Biochemist: A tyrosine in a loop of the target lies against two helices of the starting binder. The target is an MD-2-related lipid-recognition domain-containing protein from the Culex pipiens complex, and the minibinder has 94 residues.

Target sequence: MDQRTIQILLLLSGSSTIVALQFMFQSFNGCESNGVMDCTLRVRKVNRTTAALNGTIILHKDLDGSYETFIEVFHSPLGNNQFNRYPMKIGPLGFCEFMRTFWGDYQPYLAKYVANLAEPGECPMGARTLIFRDMQLEAEMFPRYVPTGLWKLQWRMQSGKVDFFAVEMLFKVYENGFF

Starting binder: REELIEEMKNYLESLEEYYDEVKEYKEENPDDPDEVERLEAILELLEDLIEVIKDIIRDLEESGTDDPAELQHTQFKFDMHANFAQDALNNLAN

A model of the two together, with the target as the first chain:
């Protein structure tokens, strides 16, 4: 009859038992585009545990409702080139719809690093230069249970058969204290 | 819409059952500190996941939306959390 006492004792021993995760950019594999976008972004390693994305993206054309968004995510549990496509994806999804739904989940964490970053729900997004100033991935953007290893994100935008861009980023997720 | 809510609620029920099973197993097996630590990590993960799934369900029910973009967004969040958690749980449970 002392179940509450047992539960209280278990809770009182309870520091978090989930090891904190760190997220570190590994590479930005450039942009592919037919004149919509130019990227000059590089990963800069600040220290053993911190990497940041630096440089510019020049958006030459407005992004509007004619564009569709596609995002796929891949995971390499071993941290090598053996990637498995992760089951969730975005797309097809109109750019304006993406901006008013998904973008607000991430923009607040990125805006302090990126000048001229689009606001949640901003559509059309006018042509502009985005300036990345040591942009870092913050653990608060992600669940505490993101699988460790190497992750690859592929982001593609396409307007009919005419205009497109594609971006690929790799980042590593590891337990805090493993350098 | 109604199918997504039902799917998420069924998943949530399964998570709550698994939580209770792990908690009972830990209470019955207190003597191995490495095993207890592993079970506590599983319970903490499940607590986070259960809270998030409840929030996703509540937000969808309160919105009343039939907008396909908003439904795609909800489906993605559900799938992301469920798949991340499944992989993490598999690693902890061995």
């Amino acid at each position: 009859m002392d179940q509450r006492t047992i539960q209280i004792l278990l809770l009182l021993s309870g520091s978090s038992t989930i090891v904190a995760l760190q997220f570190m950019f590994q590479s930005f594999n450039g942009c592919e585009s037919n004149g919509v976008m130019d990227c000059t972004l590089r990963v800069r390693k600040v220290n053993r545990t911190t990497a940041a994305l630096n440089g510019t993206i020049i958006l030459h054309k407005d992004l509007d409702g004619s564009y569709e968004t596609f995002i796929e995510v891949f995971h390499s549990p071993l941290g090598n080139n053996q990637f498995n496509r992760y089951p969730m994806k975005i797309g097809p999804l109109g750019f304006c719809e993406f901006m008013r739904t998904f973008w607000g989940d991430y923009q607040p964490y990125l805006a302090k690093y990126v000048a001229n970053l689009a606001e949640p729900g901003e559509c059309p997004m006018g042509a502009r230069t985005l300036i990345f100033r040591d942009m870092q991935l913050e653990a608060e953007m992600f669940p505490r249970y993101v699988p460790t290893g190497l992750w690859k994100l592929q982001w593609r935008m396409q307007s009919g058969k005419v205009d497109f861009f594609a971006v690929e980023m790799l980042f590593k997720v590891y337990e805090n204290g493993f350098f | 819409r109604e199918e997504l809510i039902e799917e998420m609620k069924n998943y949530l029920e399964s998570l709550e059952e698994y939580y209770d099973e792990v908690k009972e197993y830990k209470e019955e097996n207190p003597d191995d500190p490495d095993e207890v630590e592993r079970l506590e990590a599983i319970l903490e993960l499940l607590e986070d996941l259960i809270e998030v799934i409840k929030d996703i369900i509540r937000d969808l029910e309160e919105s009343g939306t039939d907008d396909p973009a908003e439904l795609q967004h909800t489906q993605f969040k559900f799938d992301m959390h469920a798949n991340f958690a499944q992989d993490a749980l598999n690693n902890l449970a061995n």

Structural biologist: That is the target's Tyr145, met by the binder's second and third helices. All structures and binding verdicts here come from calculation, not experiment. Changed residues are always the binder's, and the partners they touch are the target's.

Biochemist: The first trial puts aspartate in place of both Glu40 and Asn83, and valine in place of both Asp67 and Ala88. Glu40 touches Thr17, Asn83 meets Tyr86 and Pro87, Asp67 pairs with Arg100, and Ala88 rests on Tyr145. What happens?

Structural biologist: Predicted binding is reduced. Val88 adds Pro147, but positions 40 and 67 disengage and Asp83 keeps only its packing against Tyr86. The lost polar contacts probably outweigh the added packing.

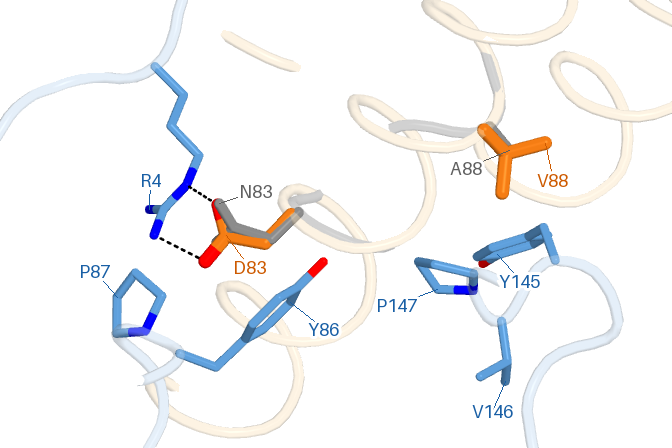
Aspartate in place of Asn83 and valine in place of Ala88 near the target's Tyr86 and Tyr145, with old side chains gray, new ones orange and target residues blue. Dashes in these pictures mark polar contacts in a single prediction; the discussion ignores those that don't recur across predictions.

Biochemist: Back on the starting design, what about leucine in place of Ala41, isoleucine in place of Leu45, lysine in place of Asp48 and methionine in place of Ala69? The originals contact Thr17, Tyr145, Arg144 and Glu97, respectively.

Structural biologist: The calculation strongly disfavors them. Met69 reaches Leu93, but Lys48 brings positive charge beside Arg144, which loses its salt bridges to binder positions 44 and 48. Repulsion is a likely cause.

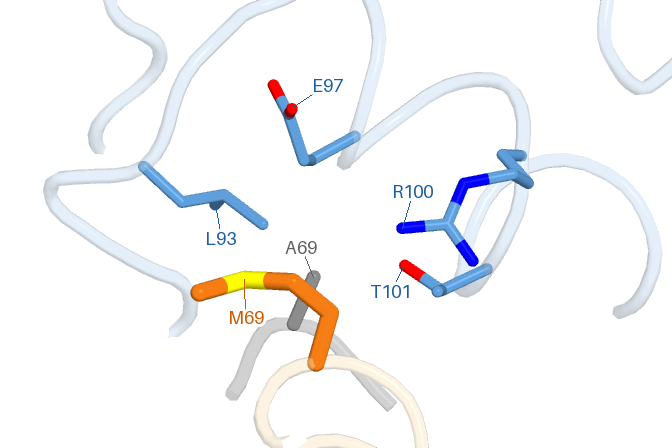
Methionine in place of Ala69, with the target's Leu93 and Glu97.

Biochemist: Next come arginine in place of Ala41, asparagine in place of Asp48, leucine in place of Phe84 and isoleucine in place of Ala88. Phe84 sits in a hydrophobic patch formed by Tyr86, Met88, Pro143, Tyr145, Val146, Pro147 and Trp151.

Structural biologist: Predicted binding is essentially unchanged. The Arg144 salt bridges disappear and Leu84 covers less of the patch, while Arg41 pairs with Glu175 and Ile88 adds Val146 and Pro147. Gains and losses may cancel.

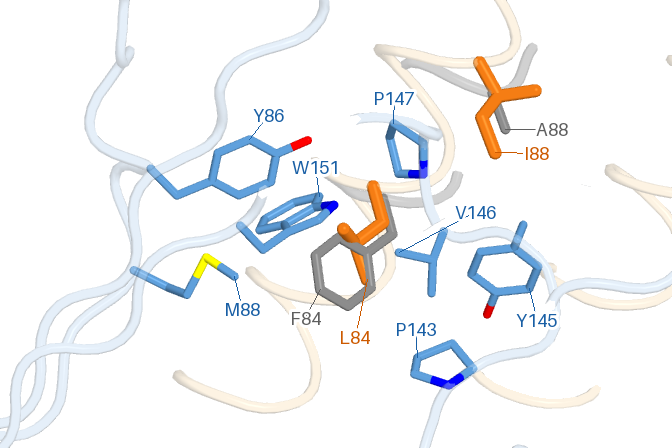
Leucine in place of Phe84 and isoleucine in place of Ala88, near the target's Tyr145, Pro147 and Trp151.

Biochemist: And tyrosine in place of Phe84, with glutamate in place of Lys23, lysine in place of Asp55 and serine in place of Ala82? Only Phe84 has steady target contacts.

Structural biologist: The calculation sees little difference. Tyr84 keeps the same neighbors and the others stay uninvolved, so the patch seems to tolerate a hydroxyl.

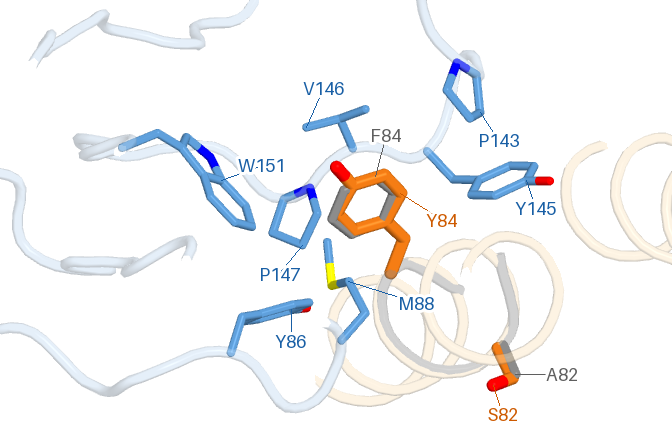
Tyrosine in place of Phe84 and serine in place of Ala82, with the target's Tyr86, Met88 and Trp151.

Biochemist: Consider tryptophan in place of Asp48, glutamine in place of Asp67, proline in place of Phe76 and isoleucine in place of Asp87. Asp48 and Asp67 form salt bridges, Asp87 hydrogen-bonds to Tyr86, and Phe76 lies against Met88, Lys89, Ile90 and Phe102.

Structural biologist: This is predicted to impair binding severely, and the binder cannot be placed reliably. Proline removes an aromatic ring and may distort the third helix, but the other changes could contribute.

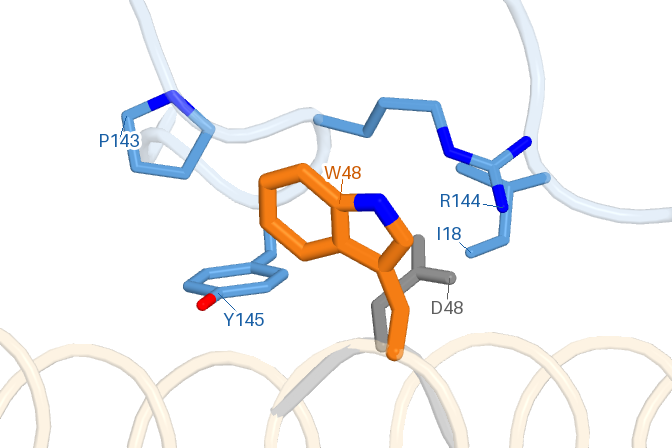
Tryptophan in place of Asp48, laid onto the earlier design's pose near the target's Arg144 and Tyr145.

Biochemist: How about alanine in place of Leu45, methionine in place of Phe84 and threonine in place of Ala85? All three originals touch Tyr145.

Structural biologist: Predicted binding holds level. Ala45 and Thr85 still meet Tyr145. Met84 leaves it but keeps the remaining patch and gains a backbone hydrogen bond to Tyr86, so a ring appears optional there.

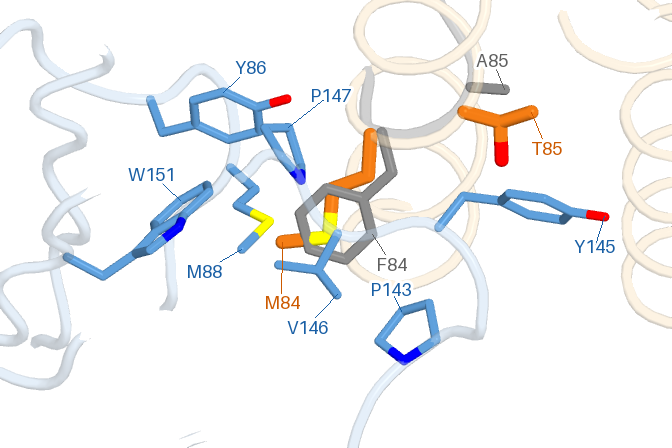
Methionine in place of Phe84 and threonine in place of Ala85, near the target's Tyr86, Tyr145 and Trp151.

Biochemist: Again from the starting design, take methionine in place of Arg1, tyrosine in place of Asp48 and threonine in place of Ala85. Arg1 has no steady partner, Asp48 pairs with Arg144, and Ala85 touches Tyr145.

Structural biologist: Predicted binding is improved, and all three carry forward in the best design so far. Tyr48 lies against Arg144 and Tyr145 and hydrogen-bonds to the Arg144 backbone. Met1 stays uninvolved and Thr85 only grazes Tyr145, so the new ring and hydroxyl are the likeliest explanation, though not isolated.

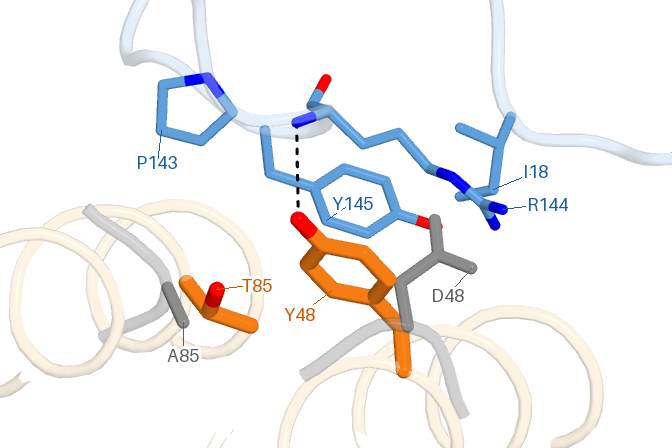
Tyrosine in place of Asp48 and threonine in place of Ala85, beside the target's Arg144 and Tyr145.

Biochemist: That design now receives aspartate in place of Glu37, histidine in place of Gln72 and leucine in place of Phe84. Glu37 touches Thr17, Gln72 hydrogen-bonds to the Gly91 backbone, and Phe84 occupies its patch.

Structural biologist: The prediction hardly moves, so these are not kept. His72 preserves the hydrogen bond and adds Leu93 and Phe102, perhaps offsetting the smaller reach of Leu84 and Asp37.

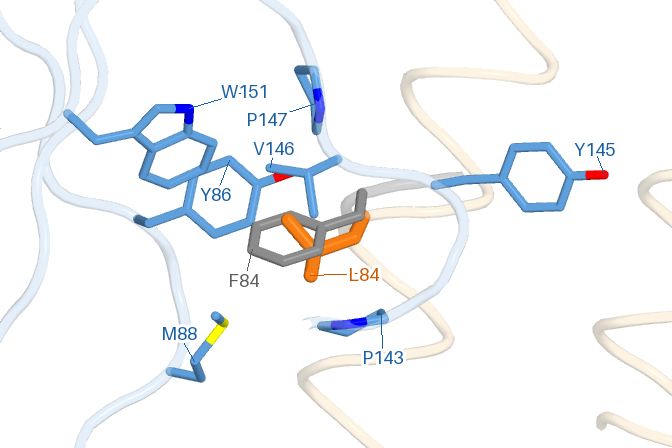
Leucine in place of Phe84, among the target's Tyr86, Pro143, Pro147 and Trp151.

Biochemist: What of serine in place of both Glu44 and Gln72, alanine in place of Phe76 and arginine in place of Met80? Glu44 touches Ile18, Gln72 holds Gly91, Phe76 spans Met88 to Ile90 and Phe102, and Met80 contacts Met88 and Pro143.

Structural biologist: Predicted binding is sharply reduced, and the binder docks differently. Ser72 detaches, Ala76 merely brushes Ser16, and Arg80 pairs with Glu175. Shrinking one hydrophobic side chain and charging another probably undermines the original pose.

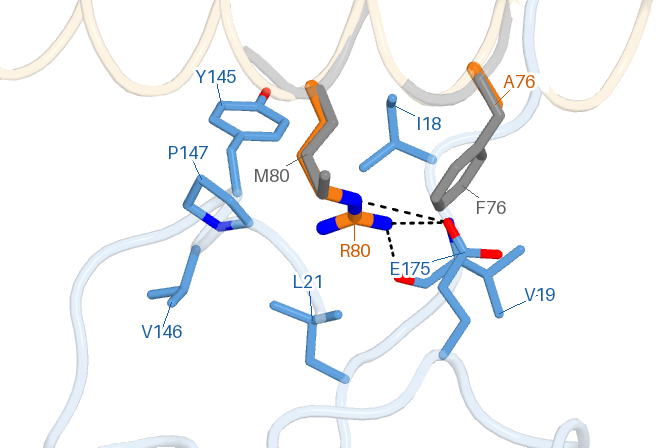
Arginine in place of Met80 and alanine in place of Phe76, with the target's Val19, Leu21 and Glu175.

Biochemist: Another trial has alanine in place of Leu45, leucine in place of Lys77, tyrosine in place of His81 and methionine in place of Phe84. Leu45 touches Ile18 and Tyr145, Lys77 skims Asp105, His81 meets Pro143, and Phe84 sits in the patch.

Structural biologist: The calculation favors this set, which becomes the best design so far. Met84 again makes a backbone hydrogen bond to Tyr86, while the binder's Asn83 gains one to Pro87 and Asp79 reaches Met88. Ala45 and Met84 appeared earlier without predicted benefit, so Leu77, Tyr81 or the combination may matter. Those two keep their predecessors' partners, leaving the cause unclear.

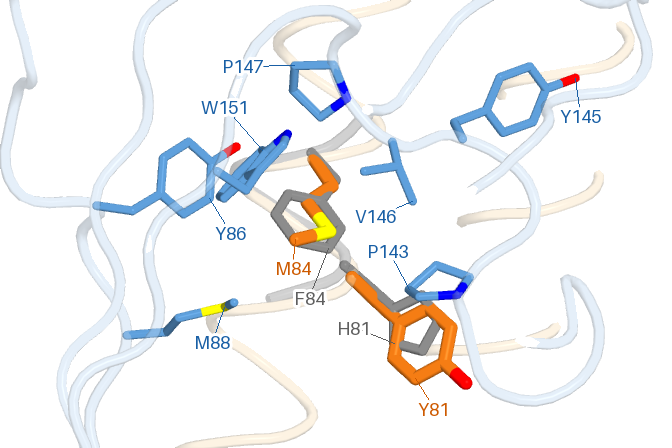
Methionine in place of Phe84 and tyrosine in place of His81, near the target's Tyr86 and Pro143.

Biochemist: Building on that, what about methionine in place of Tyr48, serine in place of Ala69 and asparagine in place of Asp79? The originals engage Arg144 and Tyr145, Glu97, and Met88, respectively.

Structural biologist: They are predicted to impair binding. Ser69 gains a hydrogen bond to Arg100, but Met48 keeps only Tyr145 and Asn79 loosens from Met88. That fits a role for tyrosine's hold on Arg144, without proving it.

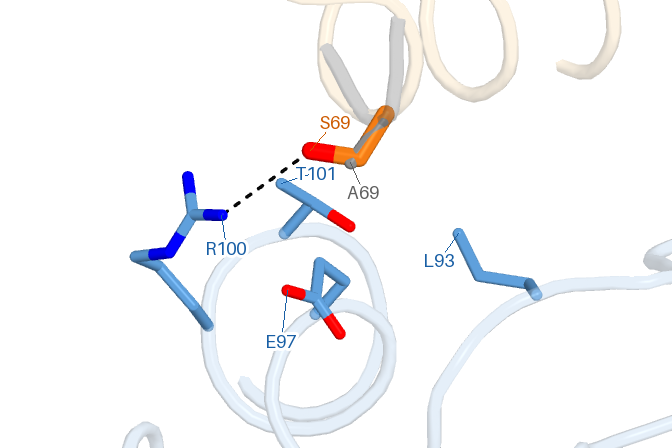
Serine in place of Ala69, beside the target's Glu97 and Arg100.

Biochemist: Then methionine in place of Ala41, leucine in place of Glu44 and arginine in place of Tyr81? Ala41 now has no steady partner, Glu44 lightly touches Ile18, Arg144 and Tyr145, and Tyr81 rests on Pro143.

Structural biologist: The calculation disfavors these. Met41 and Leu44 make only glancing contact, and Arg81 stays on Pro143. The pose shifts, and the binder's Asn83 and Met84 lose hydrogen bonds to Pro87 and Tyr86, which may contribute.

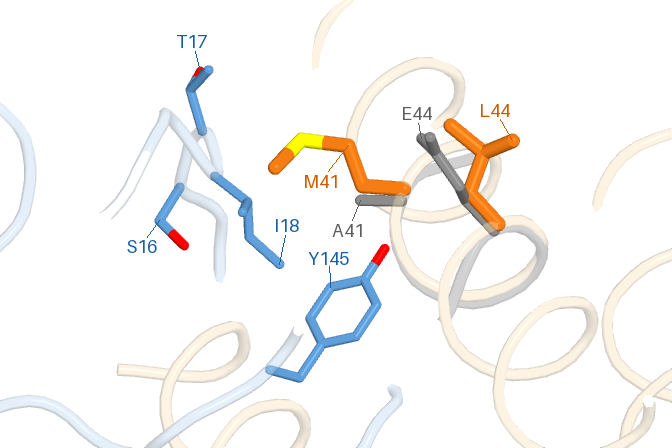
Leucine in place of Glu44 and methionine in place of Ala41, near the target's Thr17 and Tyr145.

Biochemist: What follows from arginine in place of Glu37, leucine in place of Glu70 and glutamate in place of Asp79? Glu37 is now free, Glu70 grazes Arg100 and Thr101, and Asp79 touches Met88.

Structural biologist: Predicted binding stays about the same. Arg37 and Leu70 remain peripheral, and Glu79 keeps Met88. The same hydrogen bonds to Pro87 and Tyr86 vanish, so their loss alone probably does not explain the previous result.

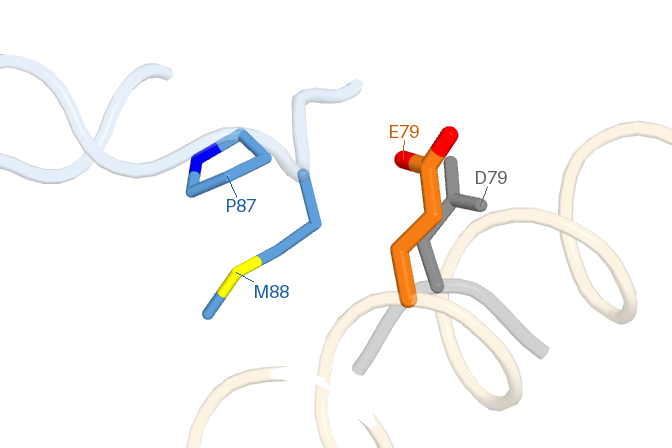
Glutamate in place of Asp79, beside the target's Pro87 and Met88.

Biochemist: And leucine in place of Ile5, isoleucine in place of Val52 and aspartate in place of Glu70? Only Glu70 reaches the target, and lightly.

Structural biologist: No real difference is predicted. Leu5 and Ile52 stay off the interface. Asp70 forms a salt bridge with Arg100, perhaps redundant because the binder's Asp67 already supplies one.

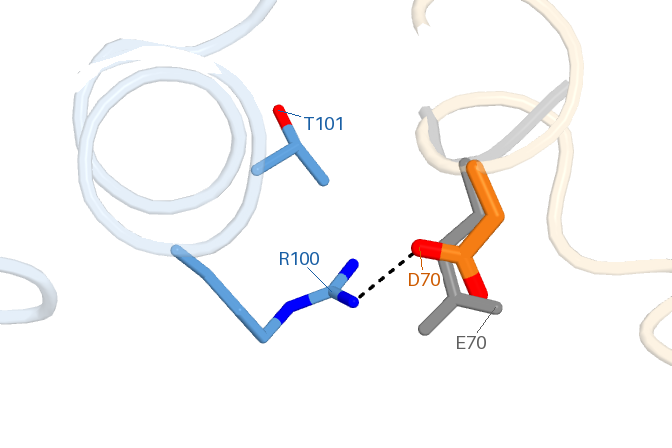
Aspartate in place of Glu70, near the target's Arg100 and Thr101.

Biochemist: Take arginine in place of Met1, glutamate in place of Tyr18 and alanine in place of Asn83. Only Asn83 engages the target, through packing and hydrogen bonds with Tyr86 and Pro87.

Structural biologist: Predicted binding is reduced. Ala83 retains the packing but neither hydrogen bond, and Met84 loses its bond to Tyr86. The missing amide may matter, although Glu18 could also unsettle the binder's own fold.

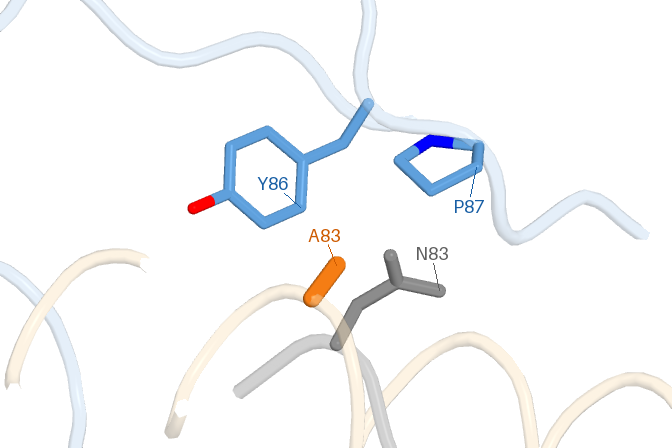
Alanine in place of Asn83, against the target's Tyr86 and Pro87.

Biochemist: How does it fare with alanine in place of Glu44, asparagine in place of Gln72 and isoleucine in place of Thr85? Glu44 is marginal, Gln72 hydrogen-bonds to the Gly91 and Pro92 backbone, and Thr85 rests on Tyr145.

Structural biologist: This is disfavored by the calculation. Ala44 just brushes Tyr145, Ile85 stays against it, and Asn72 keeps Gly91 and touches Phe102 but loses Pro92. The pose shifts, possibly reflecting the shorter amide or bulkier isoleucine.

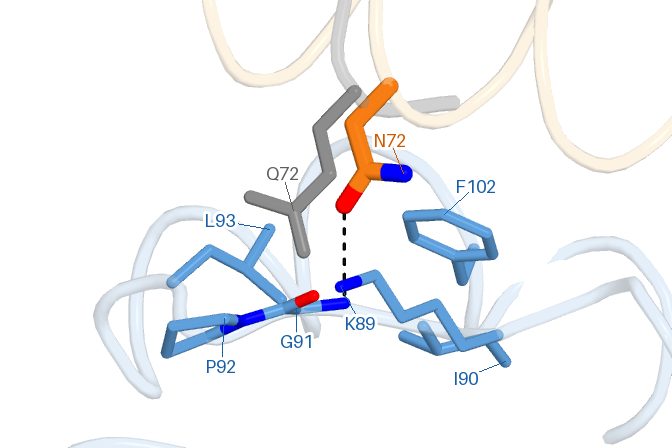
Asparagine in place of Gln72, near the target's Gly91, Pro92 and Phe102.

Biochemist: Which design is best overall, and what does this target want?

Structural biologist: The one carrying Met1, Ala45, Tyr48, Leu77, Tyr81, Met84 and Thr85, with a confidently modelled interface and better predicted binding than the start.

Final binder: MEELIEEMKNYLESLEEYYDEVKEYKEENPDDPDEVERLEAILEALEYLIEVIKDIIRDLEESGTDDPAELQHTQFLFDMYANMTQDALNNLAN

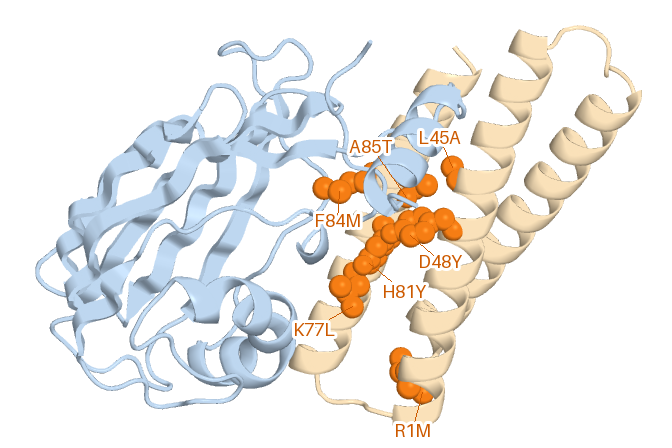
The whole final complex, with the target pale blue, the binder pale orange and side chains that differ from the start as orange spheres.

Structural biologist: The predictions favor a hydrophobic face on the binder's third helix: Phe76 against Ile90 and Phe102, Met80 against Met88 and Pro143, and Tyr81 on Pro143. Position 84 fills the Trp151 patch and accepts methionine, phenylalanine, tyrosine or leucine. Around the target's Tyr145, they favor tyrosine at 48, with small residues sufficing at 45, 85 and 88.

Polar side chains border that face: Asp67 for Arg100, Gln72 for the Gly91 backbone, His73 for Asp105, and Asn83 and Asp87 around Tyr86. Because changes came in groups, individual roles remain inferences. The predictions argue against positive charge at 48, proline or alanine at 76, arginine at 80, and giving up the amide at 83.